An arginine on the target, with a methionine and several aromatic residues nearby, lay at the heart of this site, where it met polar and hydrophobic binder side chains alike. The target was a C6 domain-containing protein from Mesorhabditis belari, possibly just one domain of it, and the binder was a 94-residue minibinder. Every structure and outcome here was computed, not measured.

Target sequence: MAVAVETTAPCAQCSLDLPTVLTQLDSSYFVPFDNDNVIGYDVDGCAVRNLTCTSNRPNKIRPMIEFNNGTLGTLPGNLTTVTIQLVCNESGSWKMTLFGFTNQIDILSCFGDFSSIFP

Starting binder: GKKARVIRPFVQFSPGLDAKFKIISLDDDGNLTIKIKIYIRKEGETEFKLLKEVEVTEEVDLDDPDVQVEAEVDLVDDDGNKFTREFFVNVRIN

In silico complex, binder last:
Amino acid sequence: MAVAVETTAPCAQCSLDLPTVLTQLDSSYFVPFDNDNVIGYDVDGCAVRNLTCTSNRPNKIRPMIEFNNGTLGTLPGNLTTVTIQLVCNESGSWKMTLFGFTNQIDILSCFGDFSSIFP
Amino acid sequence: GKKARVIRPFVQFSPGLDAKFKIISLDDDGNLTIKIKIYIRKEGETEFKLLKEVEVTEEVDLDDPDVQVEAEVDLVDDDGNKFTREFFVNVRIN
């Protein structure tokens, strides 16, 4: 009989319904993230999560991830994808460390559908 | 068509930076010239101020209506710290 191991650290328990992910109802460019998963837990037991944004114009138009409705800017990908990593903190917020800055991420957008640039 | 318009600008992750793009020209050889105005806002302030203007020219395929233009720009903040950021703009050619 296997014994289930439970993670009890507060920073292991961030909601996967956060950050708010904008959808095509918000912009025709937006698509769901690919490979949105908790990939593990760090040495303090805090959840580590990856999200990947994929372009539907690979080899032509880079996908972009936009943070907090643009107030933190975007992260451009290579010509196919861009992946970010979020870490859950003790207050139940997802945070990202990038270029030496750690920021709470409240809103995410994946610019991955460039077919809406039709007429 | 031989006209270009800005669809969406993107600023590499940079808290407090913003950018505006303007199409300057698109000639018959496919040389697309864009002006980029880069703005900065210090933490705690509400106003963006102009930090730098650059122009870039890129040869584009006039038969491909979807173009992404990239510019890498060296910048200096109000405290004298040097940094480099990438700016992208999606452009439609008609």

Each mutant carried substitutions in the binder and was compared with the incumbent, the best design up to that point.

The interface after Gln68Leu was predicted to be less stable. In strand 5, the glutamine had rested against the target's Ile61 and Arg62 and hydrogen-bonded to the Arg62 backbone. Leucine cannot make that bond, which may be why the mutant had no reliable placement.

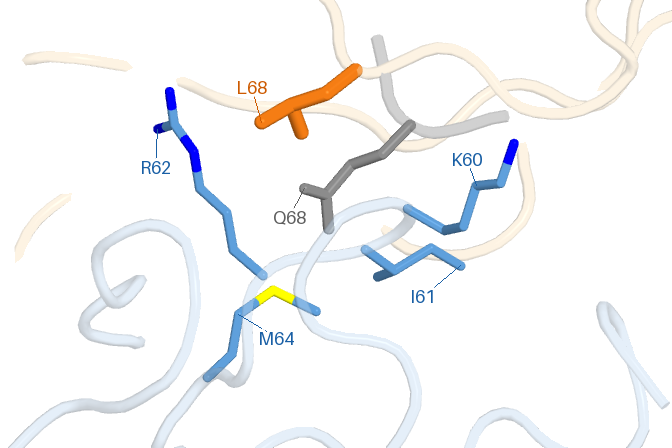
Gln68Leu near target Lys60, Ile61, Arg62 and Met64, with the old side chain gray, the new one orange and target residues blue. These views use one predicted model apiece and draw its polar contacts as dashes; some don't hold up in repeat predictions, and the text doesn't count them.

With Ile7Val and Phe13Gly, the modelled hold on the target was about unchanged, so the incumbent stayed. Valine still met the target's Tyr29. Glycine kept the backbone hydrogen bond to target Thr74 but gave up the loop phenylalanine's packing against Phe67, Leu72, Met96, Leu98 and Phe99. The contacts did not explain why that cost so little.

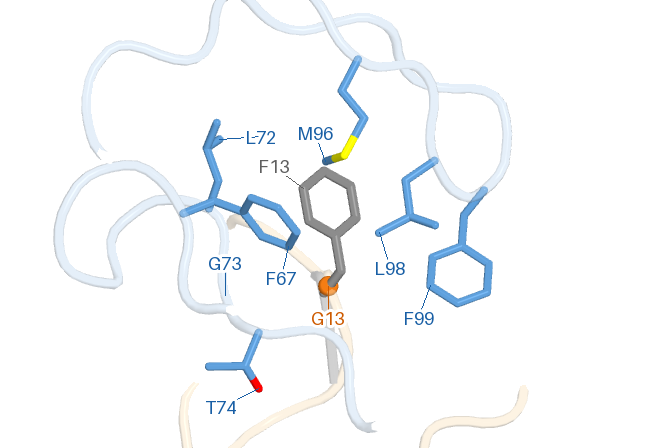
Phe13Gly beside target Phe67, Leu72, Thr74, Met96, Leu98 and Phe99.

Honestly, the Arg8Lys mutant looked like an improvement in the prediction, and it became the incumbent. Lysine in strand 1 preserved the salt bridge to target Glu66 and the packing against Phe111. Binder Asp66 and Asn90 gained contact with target Phe114, although Val11 lost a hydrogen bond to Thr74. Perhaps the slimmer cation let the binder settle closer to Phe114.

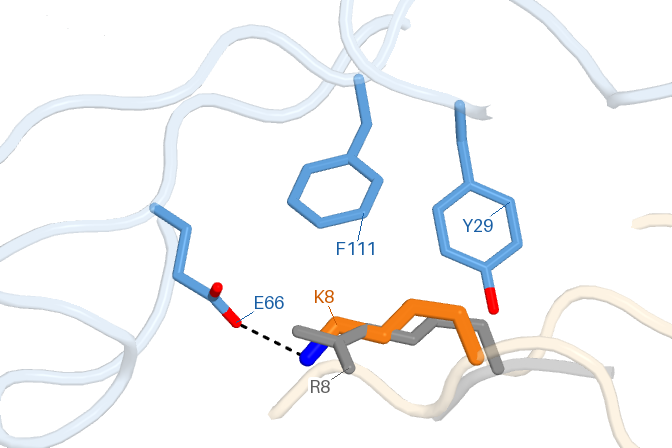
Arg8Lys with target Tyr29, Glu66 and Phe111.

The computed verdict on Arg5Asn with Asn90Leu was reduced binding. Position 5 lost a faint contact with target Phe118, while leucine in strand 6 kept Phe114 and added Ile61. However, the binder shifted, and its Asp66 and Gln68 lost packing against target Phe114 and Arg62, respectively. Neither substitution could be blamed individually.

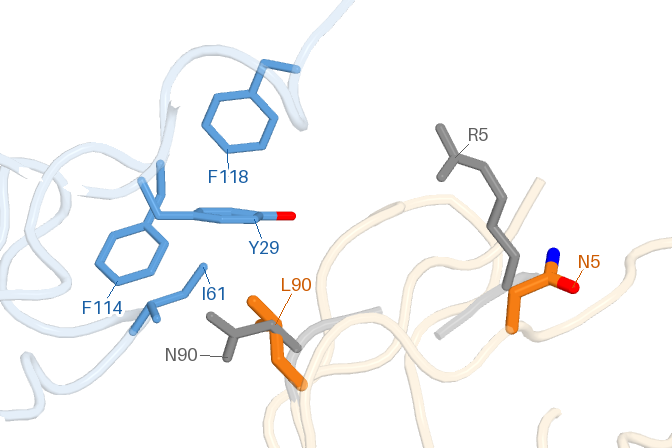
Asn90Leu and Arg5Asn with target Tyr29, Ile61, Phe114 and Phe118.

The predicted affinity of the Lys8Ala and Phe10Leu variant came out far behind the incumbent's, with no dependable binding geometry. Alanine could not pair with target Glu66, and leucine replaced a ring that had covered Met64, Thr74 and Phe111. Either loss might have undermined strand 1.

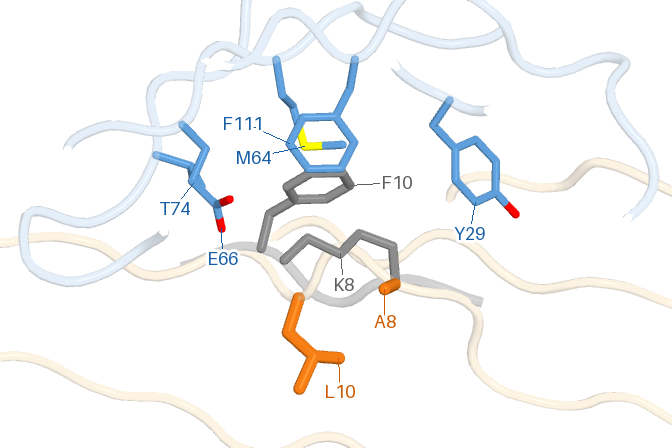
Phe10Leu and Lys8Ala with target Tyr29, Met64, Glu66, Thr74 and Phe111.

After Val67Tyr and Arg92Gln, the modelled interface was less stable. Tyrosine lost valine's slight contact with target Phe114, and position 92 went from brushing Phe114, Ser115 and Ser116 to brushing Tyr29. Binder Gln68 also stopped packing against Arg62. These small changes did not single out a cause.

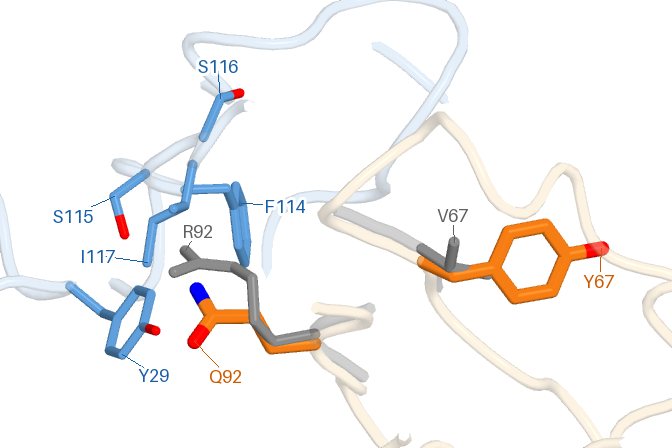
Arg92Gln and Val67Tyr with target Tyr29, Phe114, Ser115, Ser116 and Ile117.

With Lys8Phe and Phe88Tyr, the predicted hold loosened sharply. Phenylalanine at 8 lay against target Tyr29 and Phe111 but could not bridge to Glu66. Tyrosine in strand 6 kept Met64 and Pro76 and lost Arg62. Binder Asp66 also lost its salt bridge to Arg57, and both it and Asn90 left Phe114. Added aromatic contact apparently could not replace those interactions, though the substitutions' effects were entangled.

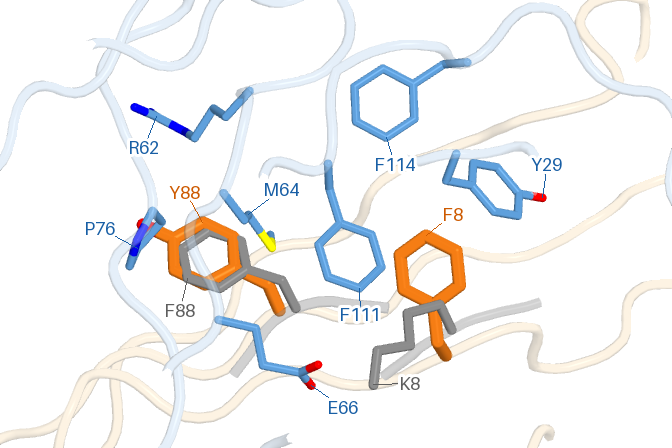
Phe88Tyr and Lys8Phe with target Tyr29, Arg62, Met64, Glu66, Pro76 and Phe111.

The Asp66Tyr mutant looked like a step backward in the model. This strand 5 aspartate had paired with target Arg57, hydrogen-bonded to Lys60 through backbone and touched Phe114. Tyrosine leaned on Ile61 and Ile117 instead, and the binder moved, breaking the salt bridge from its Asp64 to Lys60. That basic target loop probably needed an acidic partner.

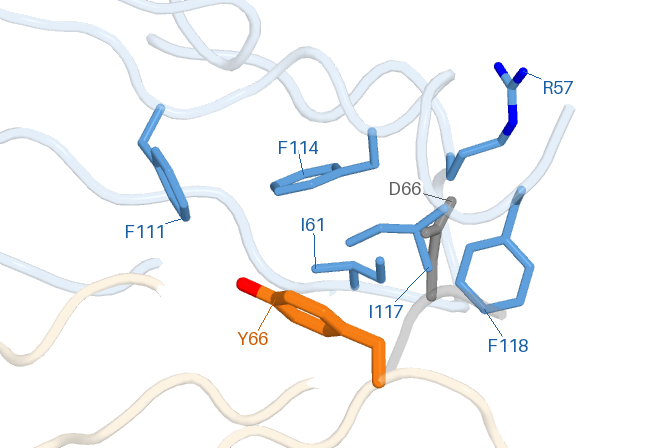
Asp66Tyr with target Arg57, Ile61, Phe114 and Ile117.

For Ile7Phe, the computed verdict was greatly reduced binding. Isoleucine in strand 1 had sat against target Tyr29, whereas the mutant could not be placed with confidence. A rigid ring was plausibly too bulky there.

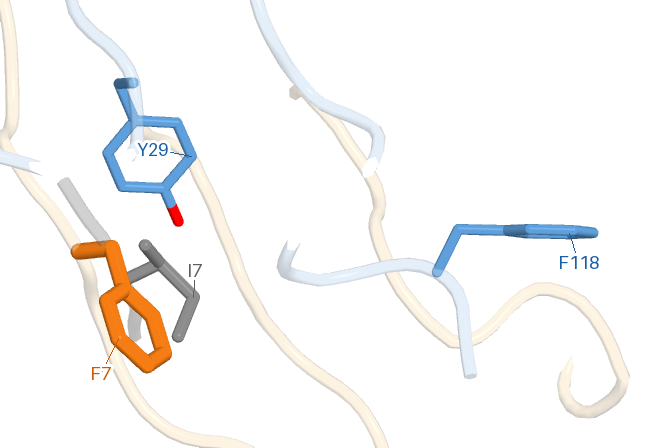
Ile7Phe with target Tyr29 and Phe118.

The expected affinity of the Glu70Asn variant fell behind the incumbent's. The shorter, neutral side chain in strand 5 lost the salt bridge to target Arg62 and found no lasting replacement. Binder Glu86 paired with the arginine instead, but apparently did not compensate.

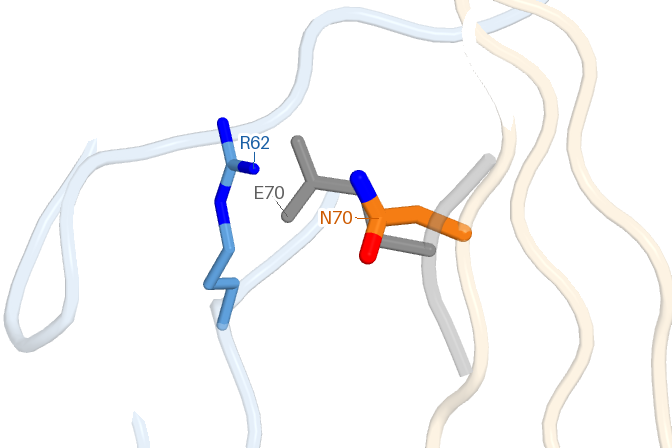
Glu70Asn with target Arg62.

The interface after Phe10Leu and Arg92Asp was predicted to be far less stable, and no trustworthy pose emerged. Binder Phe10 had covered target Met64, Thr74 and Phe111, whereas Arg92 had only grazed the Phe114 to Ser116 stretch. This second collapse involving Phe10Leu cast suspicion on losing the ring, but that substitution was never tested alone.

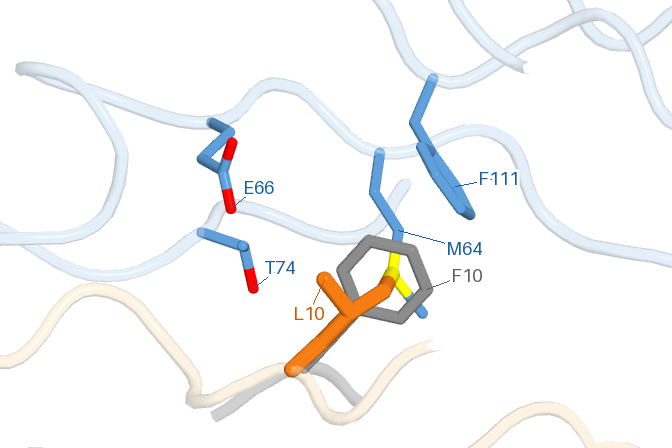
Phe10Leu with target Met64, Glu66, Thr74 and Phe111.

With Asn90Val, the modelled hold loosened. Asparagine had rested on target Phe114, but valine only skimmed Met64, and binder Asp66 came off Phe114 too. Despite small gains elsewhere, the polar amide seemed to suit this position better, consistent with the earlier leucine mutant.

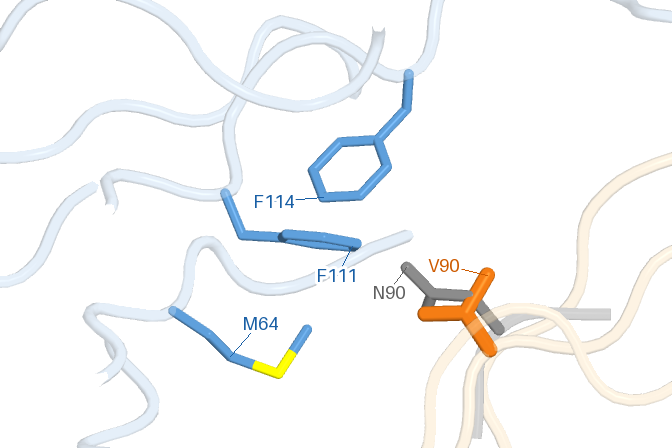
Asn90Val with target Met64, Phe111 and Phe114.

The Ile7Leu mutant looked like a step forward in the prediction and took over as incumbent. Leucine kept target Tyr29 and also reached Phe114. Branching farther from the backbone probably gave it that reach without phenylalanine's bulk.

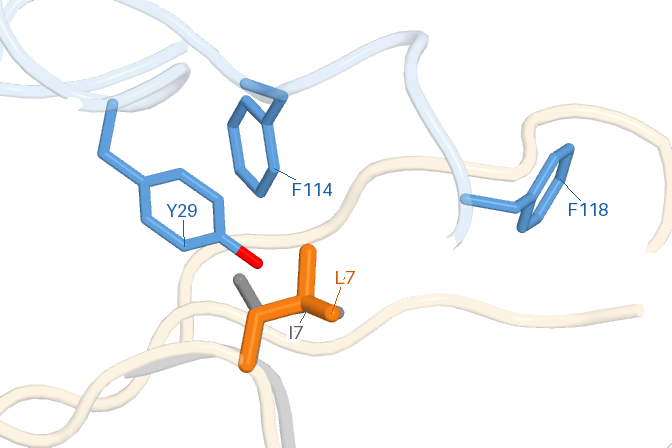
Ile7Leu with target Tyr29, Phe114 and Phe118.

The computed verdict on Val6Ile with Pro9Glu was improved binding, and both were carried forward. Position 6 had no persistent target contact before or after, and the new glutamate merely came close to target Glu66, so contacts did not explain the gain. Removing proline might have regularized strand 1, but neither substitution was isolated.

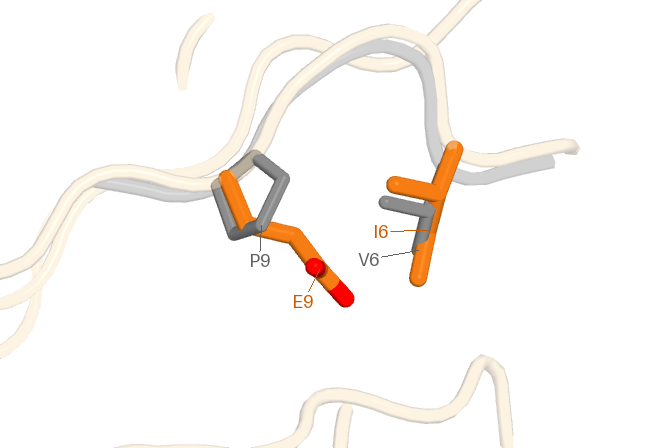
Pro9Glu and Val6Ile, with no target residue near enough to draw.

In predicted affinity, the Val67Ala variant trailed the incumbent. A light touch on target Phe114 became one on Ile61. Binder Arg92 lost its hydrogen bond to the Ser115 backbone, although Asp64 gained a salt bridge to Arg57. Valine's preference for strands may have helped support this region.

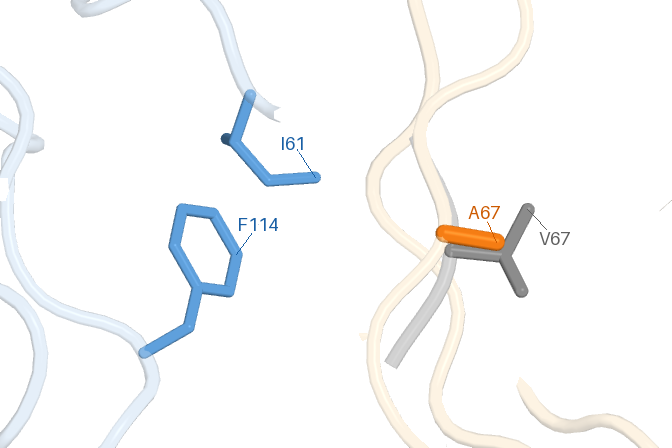
Val67Ala with target Ile61 and Phe114.

The modelled interface after Ile23Val was about as stable as before, and the substitution was not kept. Neither side chain at this strand 2 position made sustained contact with the target.

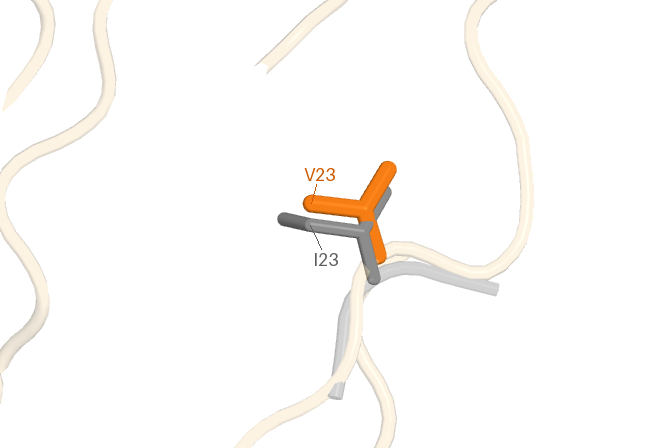
Ile23Val, with no target residue within drawing range.

With Phe88Val, the predicted hold weakened. The ring had spanned target Arg62, Met64 and Pro76, while valine reached only Met64. Binder Gln12 picked up Pro76 and Phe99, but that apparently did not make up for the broad aromatic face.

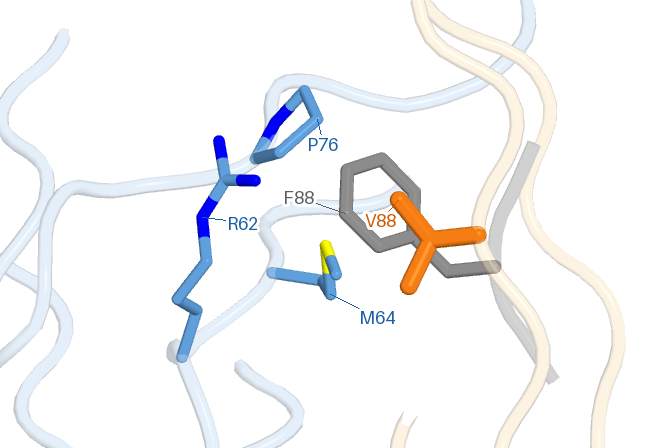
Phe88Val with target Arg62, Met64 and Pro76.

The Ser14Gln mutant looked better in the model and became the incumbent. This loop position exchanged a marginal contact with target Leu72 for one with Phe101. Meanwhile, binder Gln12 settled against Pro76, Arg85 against Phe99, and Glu86 formed a salt bridge with Arg62. The benefit was therefore probably indirect.

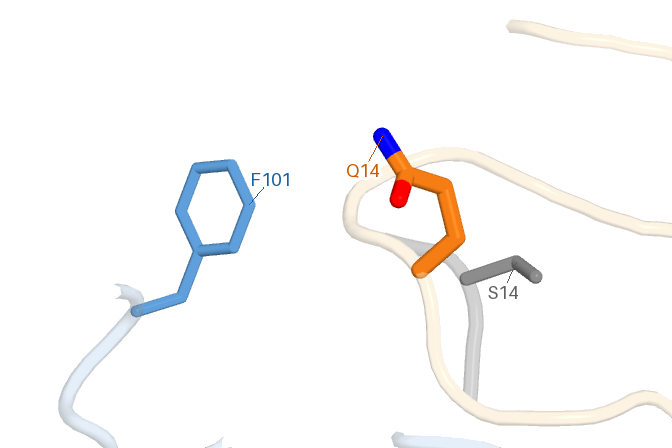
Ser14Gln with target Phe101.

The computed verdict on Asp66Glu was essentially unchanged binding, so aspartate stayed. The longer acid kept target Arg57 and Phe114 and replaced the backbone-mediated bond to Lys60 with a salt bridge. Binder Gln68 gained packing against Arg62 while Arg92 lost Phe118. Charge seemed to matter more than length here.

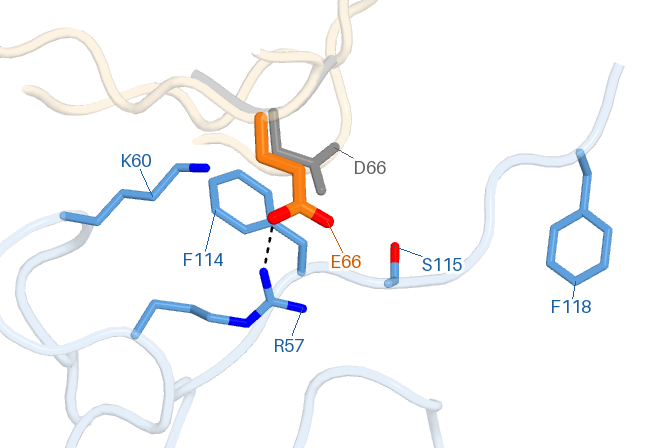
Asp66Glu with target Arg57, Lys60, Phe114, Ser115 and Phe118.

The best design overall was thus the Ser14Gln mutant, which combined Val6Ile, Ile7Leu, Arg8Lys, Pro9Glu and Ser14Gln. It was predicted to bind far better than the start, through a confidently modelled interface.

Final binder: GKKARILKEFVQFQPGLDAKFKIISLDDDGNLTIKIKIYIRKEGETEFKLLKEVEVTEEVDLDDPDVQVEAEVDLVDDDGNKFTREFFVNVRIN

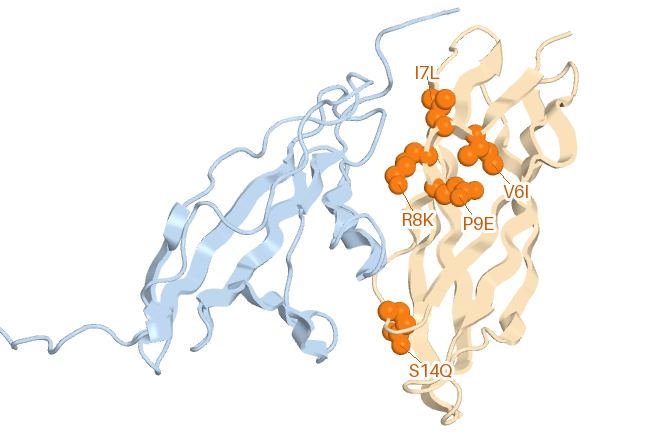
The whole final complex, with the target pale blue, the binder pale orange and side chains that differ from the start as orange spheres.

What the predictions favored for this target was a first binder strand carrying leucine at 7 against target Phe114, lysine at 8 against Glu66 and Phe111, and phenylalanine at 10 over Met64, Thr74 and Phe111. The backbones of binder residues 11 and 13 hydrogen-bonded to Thr74, while the Phe13 ring appeared more dispensable than its burial suggested. Glutamine at 14 and the Ile6 and Glu9 pair helped for less obvious reasons.

Facing the target's basic Arg57 to Arg62 stretch, the models preferred an acid at binder position 66, a hydrogen-bonding glutamine at 68, glutamate at 70 and phenylalanine at 88, with Val67 and Asn90 retained nearby. They disfavored an aromatic ring at 7, hydrophobic replacements at 66, 68 or 90, loss of the charge at 70, and smaller side chains at 67 or 88. Removing the charge at 8 or the ring at 10 also looked risky, although that evidence came only from double mutants.